Target, a Holliday junction resolvase from Beggiatoa (possibly a single domain of it): MQRISQKIIGVPYGKTKDEIGQLLLRNWQNAIVEQTKNLPKIKGVCVLKLNFLLPADKFPARFPYGPDLEGLIGRVMDSLNSTIFSEVAGGHSCIMSLSVKKTKVPSDKEAGVWLEILTLDS
Starting binder, a 70-residue minibinder: MKVEVEKKEDYALLRIRKGDEIVMAVEYKTKDDNTYDLTITIPKSFLKGKNIKEALKIVKKLKIFKKFFQ

Predicted starting complex, target first:
């Protein structure tokens, strides 16, 4: 059984239409790759847990509204195909279970995503 | 196929069954004003292709979960 636990630092982004947002999304995706490139590679079926740490000033006043969760999850999973999932056929399709949290944090300094992966070894 | 749904203020559960076997489960919980948990589980025997990504698209469209994706 392998266990990966890592905070990825940066302001999470999911989907965007404009060019400034596309740059910020690319920066977030690059941060994911850079901060996970030296972590162990997953070889099989796994459980993925994500805790998105979202800045309060970018979070709507009424919880649980905020950034599109599908987009946030998708960008992290796609980025991990280049690193943690780069050695498993189908990449993040090896994820059997996904647990996701949204957590408000005071500022961009605390922003990121806590990543946890557990393998389901036989 | 059977679809089971349970919904409360701080909790929602959807299960899809084929006979006695759960082929997908989606669970939502809030812990407090600052966090909520969404869990999607697909058993190993049905885990092929992009199942988690497809499940997210389906869950996002369901009224009981929709507001948590906005």
């Amino acid at each position: 059984m392998q266990r990966i636990s890592q905070k990825i630092i940066g302001v999470p982004y999911g989907k965007t239409k404009d060019e400034i947002g596309q740059l910020l999304l690319r920066n977030w995706q690059n941060a994911i790759v850079e901060q996970t490139k030296n972590l162990p590679k997953i070889k099989g079926v796994c459980v993925l847990k994500l805790n998105f740490l979202l800045p309060a000033d970018k979070f709507p006043a009424r919880f649980p509204y905020g950034p599109d969760l599908e987009g946030l999850i998708g960008r992290v999973m796609d980025s991990l195909n280049s690193t943690i999932f780069s050695e498993v056929a189908g990449g993040h399709s090896c994820i059997m279970s996904l647990s996701v949290k949204k957590t408000k944090v005071p500022s961009d300094k605390e922003a990121g995503v806590w990543l946890e992966i557990l393998t389901l070894d036989s | 196929m059977k679809v089971e749904v349970e919904k409360k203020e701080d909790y929602a559960l959807l299960r899809i069954r084929k006979g006695d076997e759960i082929v997908m489960a989606v669970e939502y919980k809030t812990k407090d004003d600052n966090t909520y948990d969404l869990t999607i589980t697909i058993p190993k025997s049905f885990l092929k292709g992009k199942n988690i990504k497809e499940a997210l698209k389906i869950v996002k469209k369901l009224k009981i979960f929709k507001k948590f994706f906005q």

Resolvases of this kind cut the four-way DNA junctions that form during recombination. The site on the target combined an exposed strand, Ser97 to Lys102, with helical residues on either side of it in sequence: Leu69, Glu70, Ile73, Gly74, Met77 and Asp78, then His92, Ser93 and Cys94. Loop residues Val45, Gly66, Pro67, Asp68, Ile95 and Met96 completed it. The surface was mixed, with greasy patches at Ile73, Met77 and Leu98, acids at Glu70 and Asp78, and bases at Lys101 and Lys102.

The binder met this site with three elements. Its fourth strand, residues 34 to 41, lay alongside the target strand, and the backbones of Asn34, Tyr36, Leu38, Ile40 and Ile42 were hydrogen-bonded to those of target Lys104, Lys102, Val100, Leu98 and Met96. Its first helix placed Ile52 and Leu56 against the greasy patch, Lys53 in a salt bridge with target Asp78, and Lys60 in salt bridges with target Asp68 and Glu70. Its C-terminal tail, residues 67 to 70, rested near target Pro64, Tyr65, Leu69 and Glu70. All the structures and rankings here come from computer prediction; nothing was measured at the bench.

Each design below was compared with the template, meaning the best-ranked design up to that point, which at first was the starting binder.

The first design carried Asp33Ile and Gln70Ile, and its predicted affinity was essentially unchanged, so the template stayed as it was. Asp33, in a loop just before strand 4, had only grazed target Phe63 and Lys104, and Ile33 still grazed Phe63. At the C-terminus, Gln70 had lain against target Tyr65, and Ile70 did the same. Both positions were at the rim of the interface, where a swap from polar to greasy probably altered little.

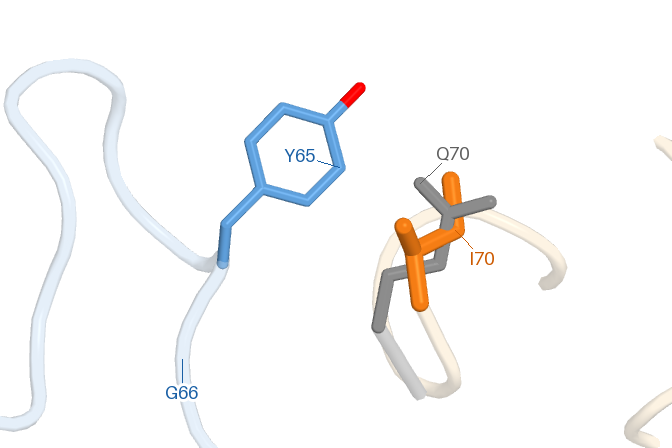
Gln70Ile near target Tyr65 and Gly66, with the old side chain in gray, the new one in orange and the target's residues in blue. These views use one predicted model apiece and draw its polar contacts as dashes; the discussion ignores those that don't recur across predictions.

Leu47Met and Lys67Ile came next, together, and predicted affinity was lower; the template was kept. Leu47, in the loop leading to the helix, had been in contact with target Val45 and Met96, while Lys67 in the tail had touched target Tyr65. The model found no dependable placement for this variant, so its new contacts cannot be read. Nor can the loss be assigned to one mutation or the other.

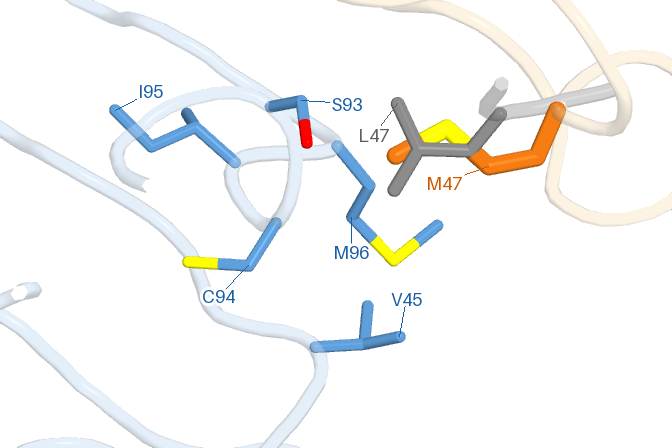
Leu47Met, drawn with target Val45, Ser93, Cys94, Ile95 and Met96.

In the next design a single mutation, Asp37Glu, was made in strand 4, and predicted affinity was higher. Asp37 had sat against target Lys101, and Glu37 did too. Both residues are acidic and suit a basic neighbor; the extra length of glutamate may have let its charge sit more favorably. In the tail, Phe68 gained a contact with target Val100 while Phe69 lost one with target Leu69. Glu37 became part of the template.

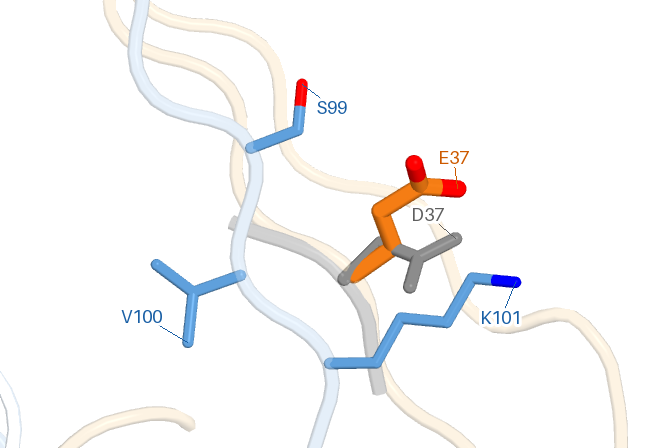
Asp37Glu beside target Ser99, Val100 and Lys101.

Lys44Glu was then tried on that template, and predicted affinity was lower. Residue 44 is in the loop after strand 4, where the lysine had lain against target Val45. The glutamate kept that contact, so the reversal of charge had no visible cost in the listed contacts, and they do not explain the drop. Lys44 was retained.

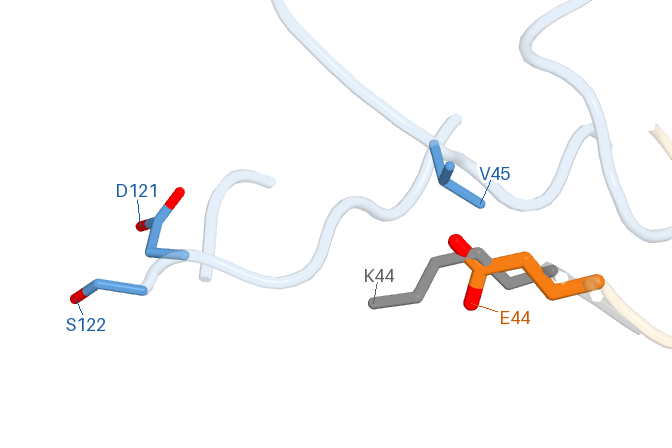
Lys44Glu, shown with target Val45, Asp121 and Ser122.

For Ile40Phe, in the middle of strand 4, predicted affinity was again lower, and the mutation was not kept. The backbone of residue 40 held its hydrogen bond with target Leu98 and added one to Ser97. Around it, however, Thr41 lost its packing against target Ser97, and Phe68 lost both its contact with Val100 and its backbone hydrogen bond to Lys102. Phe69 regained Leu69. The bulkier aromatic ring may have disturbed its surroundings, although the strand pairing survived at this position.

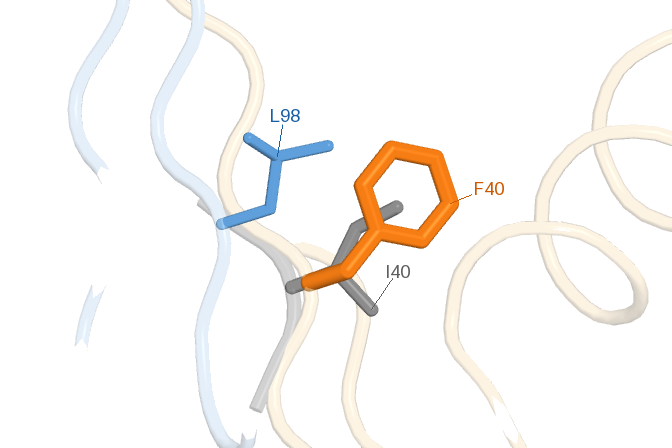
Ile40Phe at target Leu98.

Three mutations were combined in the following design, Lys44Glu, Lys53Trp and Lys67Ser, and predicted affinity was much lower, leaving the template unchanged. The clearest difference was on the helix. Lys53 had reached target Met77 and His92 and formed a salt bridge with Asp78; Trp53 turned instead to Glu70, Ile73 and Gly74. An uncharged tryptophan cannot replace a salt bridge, which may account for part of the loss. Glu44 now only grazed Val45 and Met96, and Ser67 made no more than slight contact with Tyr65, as the lysine had. The three effects cannot be separated.

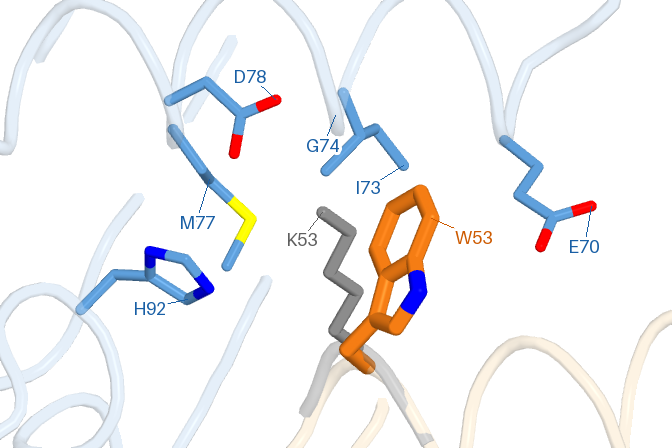
Lys53Trp among target Glu70, Ile73, Gly74, Met77, Asp78 and His92.

Leu38Gln and Phe69Val, made together, also gave a much lower predicted affinity and were dropped. Leu38 is at the center of strand 4, its backbone hydrogen-bonded with that of target Val100, and Phe69 had rested on target Glu70. No reliable placement emerged for the variant, so what became of either contact is unknown. Both mutations removed greasy bulk, one by adding polarity and the other by shrinking an aromatic ring, and either could have contributed.

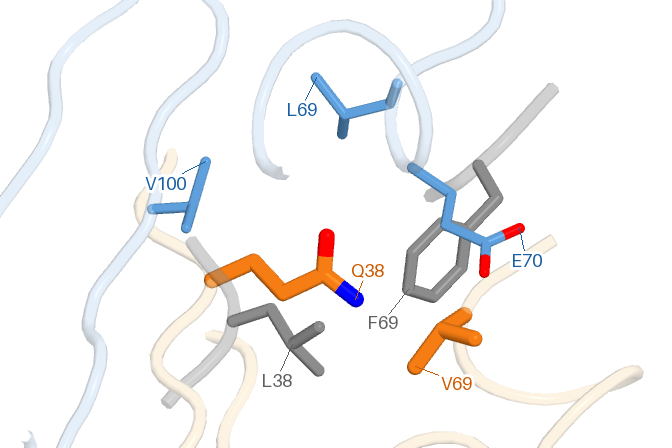
Leu38Gln and Phe69Val, with the variant laid onto the earlier design's pose, near target Leu69, Glu70 and Val100.

At position 37 the template's glutamate was next exchanged for histidine, Glu37His, and predicted affinity was lower. His37 still lay against target Lys101 and even gained a hydrogen bond to Ser99. That added bond evidently did not compensate in the prediction, perhaps because histidine lacks the negative charge that suits a lysine. Glu37 stayed.

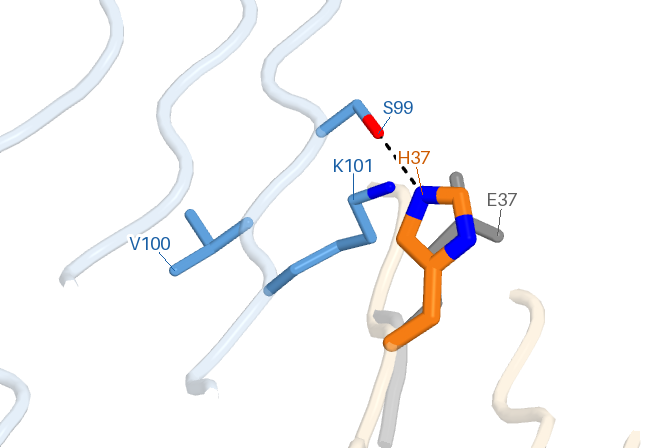
Glu37His with target Ser99, Val100 and Lys101.

Lys44Asp put the shorter acid at position 44, and here too predicted affinity was lower. Asp44 remained in contact with target Val45. Nearby, Leu47 lost its own contact with Val45, while Thr35 gained one with Lys101 and Phe69 one with Leu69. Giving up a lysine for an acid near target Asp121 may have been unfavorable, but the contacts do not settle the matter. The template went forward unaltered.

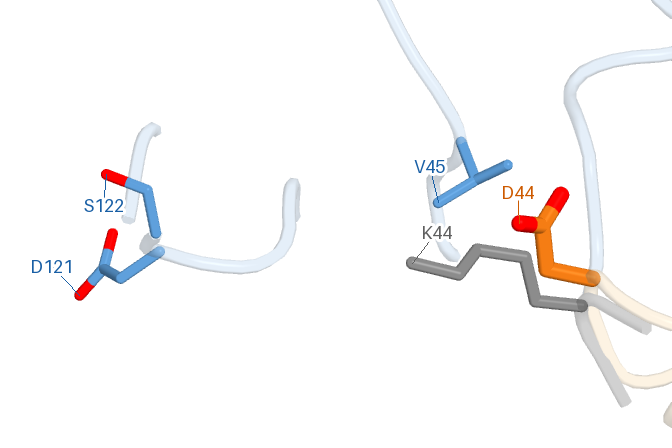
Lys44Asp, drawn with target Val45, Asp121 and Ser122.

Leu56Ile, on the inner face of the helix, lowered predicted affinity and was rejected. Leu56 had packed against target Ile73 and Leu98. Ile56 kept Ile73 but exchanged Leu98 for Glu70, a greasy partner for a charged one. Phe68 also lost its contact with Val100 and its backbone hydrogen bond to Lys102, whereas Lys44 gained a salt bridge with Asp121. The two side chains are equally greasy, so the difference in their branching probably mattered.

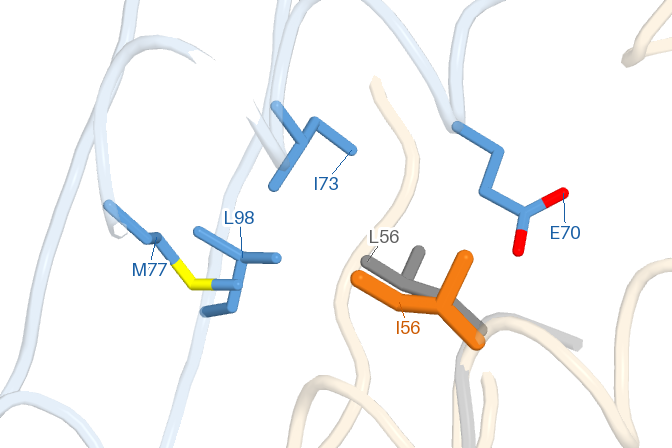
Leu56Ile near target Glu70, Ile73, Met77 and Leu98.

Another triple followed, Tyr36Lys, Asn51Thr and Lys53Arg, and this time predicted affinity was higher. Tyr36 had packed on target Phe63 and Pro64; Lys36 gave up those contacts but showed a backbone hydrogen bond with Lys102. Thr51, just ahead of the helix, touched Ser93 as Asn51 had. Arg53 preserved the salt bridge with Asp78 and the contacts with Met77 and His92, and added Gly74. Arginine's longer, still positive side chain suits that acidic spot, but no single mutation can be credited. All three entered the template.

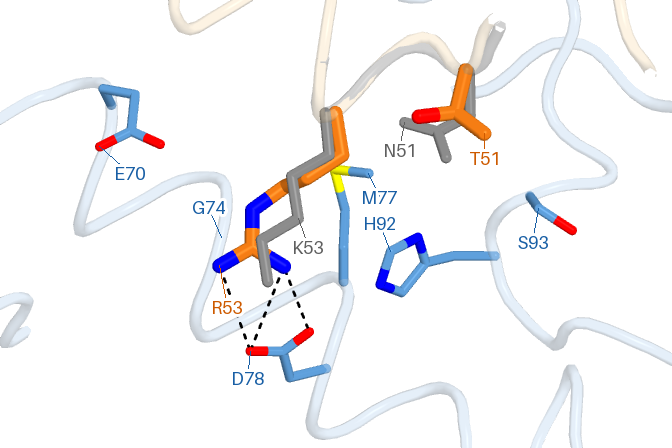
Lys53Arg and Asn51Thr, shown with target Glu70, Gly74, Met77, Asp78, His92 and Ser93.

Glu37Phe tested an aromatic residue at position 37, and predicted affinity was lower. Phe37 stayed against target Lys101 but brought no charge to pair with it, a likely reason for the drop. Farther off, Lys60 lost its salt bridge with Glu70, and the backbone of Gln70 lost its hydrogen bond to Lys102. The template kept its glutamate.

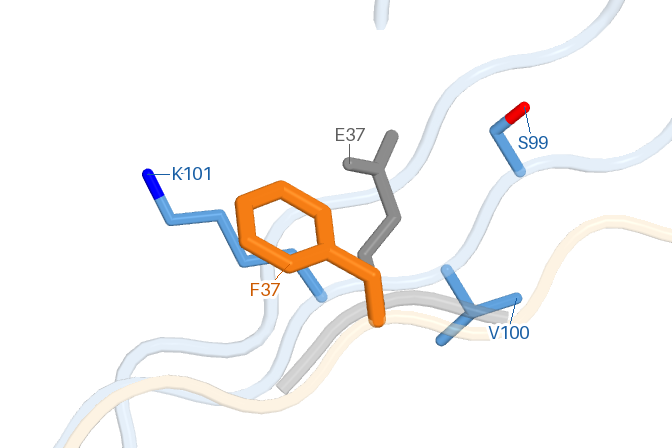
Glu37Phe beside target Ser99, Val100 and Lys101.

With Lys44Arg, Lys60Asp and Phe68Gly combined, predicted affinity was much lower, and none of the three was retained. Arg44 held on to target Val45 and formed a salt bridge with Asp121. Lys60 had been in a salt bridge with Glu70, whereas Asp60 set one negative charge near another. Phe68 had packed on Leu69 and Val100, with its backbone hydrogen-bonded to Lys102; Gly68, which has no side chain, only brushed Arg62 and Tyr65. The whole binder shifted on the target, and Thr41 lost its contacts with Ser97. The changes at 60 and 68 both look costly, but the design does not show which mattered more.

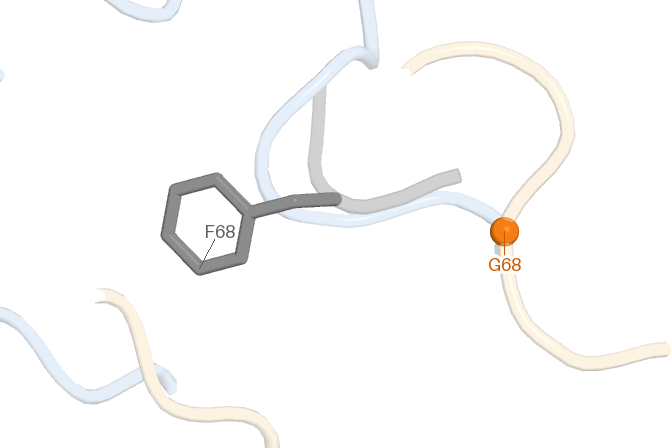
Phe68Gly, with the old binder laid onto the new pose; no target residue is close enough to be drawn.

Leu38Pro, a single mutation in the center of strand 4, gave a much lower predicted affinity and was discarded. Leu38 had paired with target Val100 through a backbone hydrogen bond. Proline has no backbone N–H and fits poorly within a paired strand, which probably explains the result. The model offered no trustworthy placement of this variant, so the loss of that bond is itself an inference.

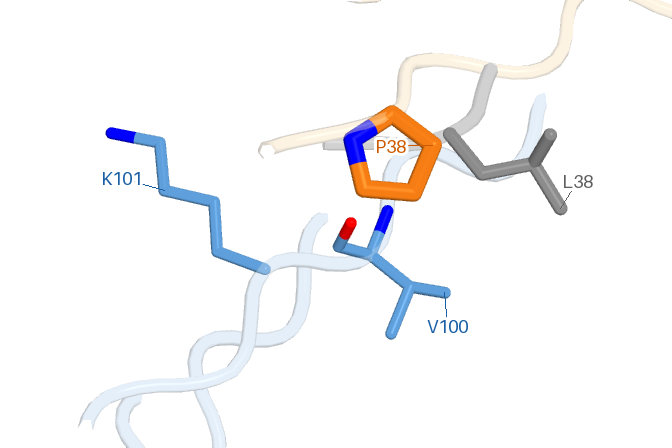
Leu38Pro, with the variant laid onto the earlier design's pose, near target Val100 and Lys101.

Lys44Glu was then made again, now on a template that carried Lys36, Thr51 and Arg53, and predicted affinity was higher. Glu44 touched target Val45, just as the lysine had. Glu37 moved its contact from Lys101 to Ser99, and Phe69 gained Leu69. The same mutation had ranked lower on the earlier template, so its value appears to depend on the surrounding sequence, in a way the contacts do not reveal. Glu44 joined the template.

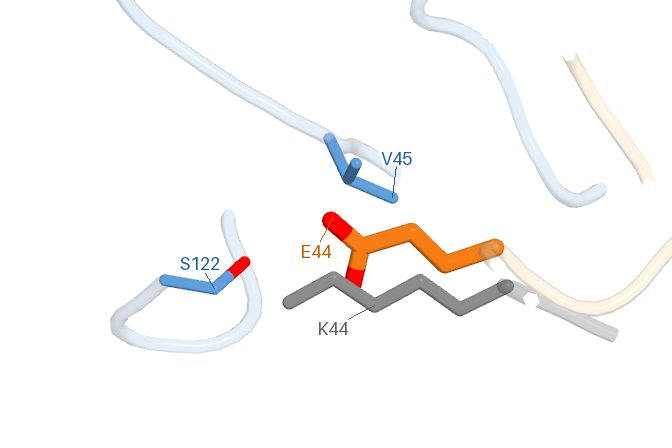
Lys44Glu, drawn with target Val45 and Ser122.

A pair of loop mutations, Ser45Lys and Lys48Pro, also gave a higher predicted affinity, and both were carried forward. Neither Ser45 nor Lys48 had held a steady contact with the target; Lys45 made none either, and Pro48 only grazed Ser93. The changes appeared elsewhere: Ile52 gained Met77, Phe68 gained Lys102, and the backbone of Phe69 formed a hydrogen bond with that of Leu69, while Leu47 lost Ile95. Proline may have stiffened the loop before the helix, though the two mutations were not tested apart.

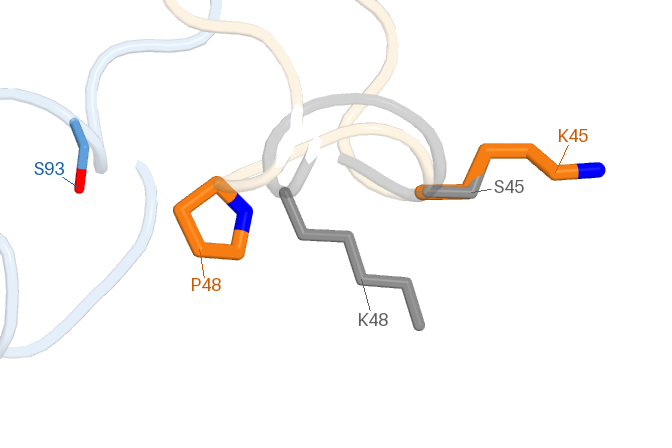
Lys48Pro and Ser45Lys near target Ser93.

Thr35Tyr, Leu38Tyr and Lys67Met were introduced together, and predicted affinity was much lower, so the template was left alone. Contacts were actually added: Tyr35 packed on target Lys101, Tyr38 on Leu69 and Val100 with its backbone hydrogen bond intact, and Met67 on Phe63. Against that, Glu37 lost Ser99, Thr41 lost its hydrogen bond and packing at Ser97, and Arg53 came near the like charge of Arg75. Two large aromatic rings may have crowded the strand, but the individual contributions are unresolved.

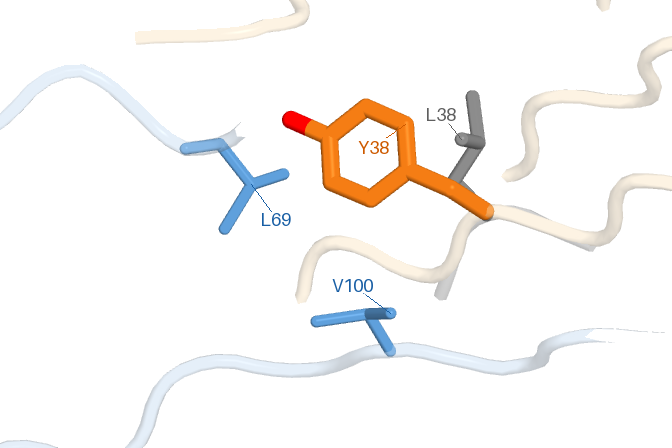
Leu38Tyr with target Leu69 and Val100.

Arg15Lys, in the binder's second strand, left predicted affinity about where it was, and the template did not change. Neither the arginine nor the lysine made a steady contact with the target. Both are positively charged, so a small effect is unsurprising.

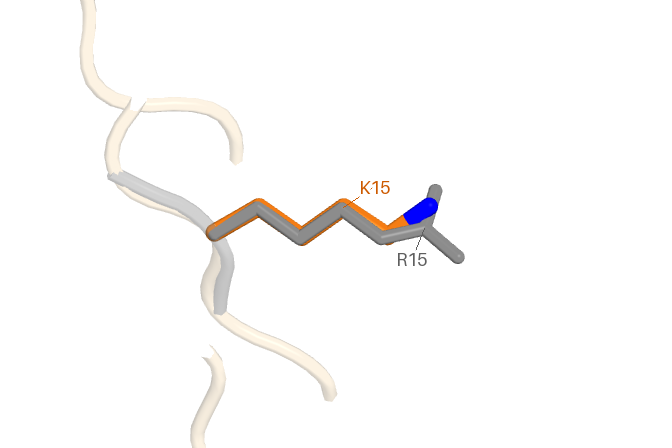
Arg15Lys in the binder's second strand; no target residue is close enough to be drawn.

The best design overall was therefore the template carrying Ser45Lys and Lys48Pro: MKVEVEKKEDYALLRIRKGDEIVMAVEYKTKDDNTKELTITIPEKFLPGKTIREALKIVKKLKIFKKFFQ

It differed from the starting binder by Tyr36Lys, Asp37Glu, Lys44Glu, Ser45Lys, Lys48Pro, Asn51Thr and Lys53Arg. Its predicted affinity was much higher than that of the start, and the model was confident in the interface.

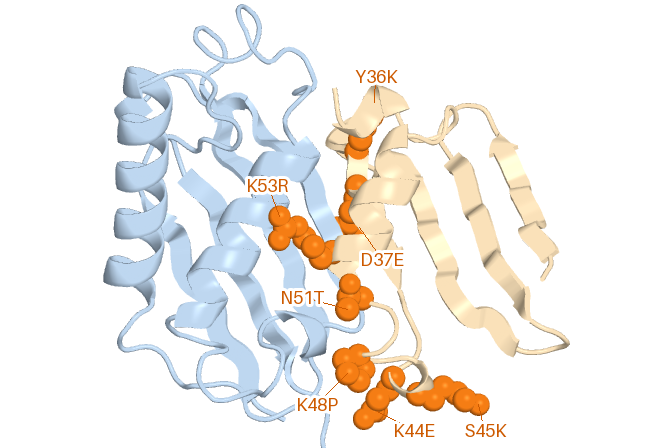
The whole final complex, with the target in pale blue, the binder in pale orange and the side chains that differ from the start as orange spheres.

What the predictions favored at this site was, first, an intact strand. Leu38, Ile40 and Ile42 paired by backbone with target Val100, Leu98 and Met96, and Thr41 bonded to Ser97. Proline at 38 was strongly disfavored, and phenylalanine at 40 was disfavored. Glutamine and tyrosine at 38 also ranked far lower, but only alongside other mutations. Position 37, close to Lys101 and Ser99, favored an acid, with glutamate ahead of aspartate, histidine and phenylalanine.

On the helix, the greasy patch of Ile73, Met77 and Leu98 was served by Ile52 and Leu56, and even isoleucine at 56 ranked lower. Position 53, facing Asp78, appeared to want a long basic side chain: arginine was in a design that rose and tryptophan in one that fell, each in company. Lys60 matched Glu70, and an acid there is probably best avoided. In the tail, Phe68 and Phe69 covered Leu69, Glu70 and Val100; cutting either down coincided with large losses, again in combined designs.

Position 44 needs caution. Aspartate ranked lower there, and glutamate ranked lower on one template but higher on a later one, so such a mutation deserves retesting as the sequence around it changes. Positions with little or no target contact, such as 15, 33 and 70, tolerated the changes tried, though the gain with Lys45 and Pro48 suggests that a loop can matter without touching the target firmly.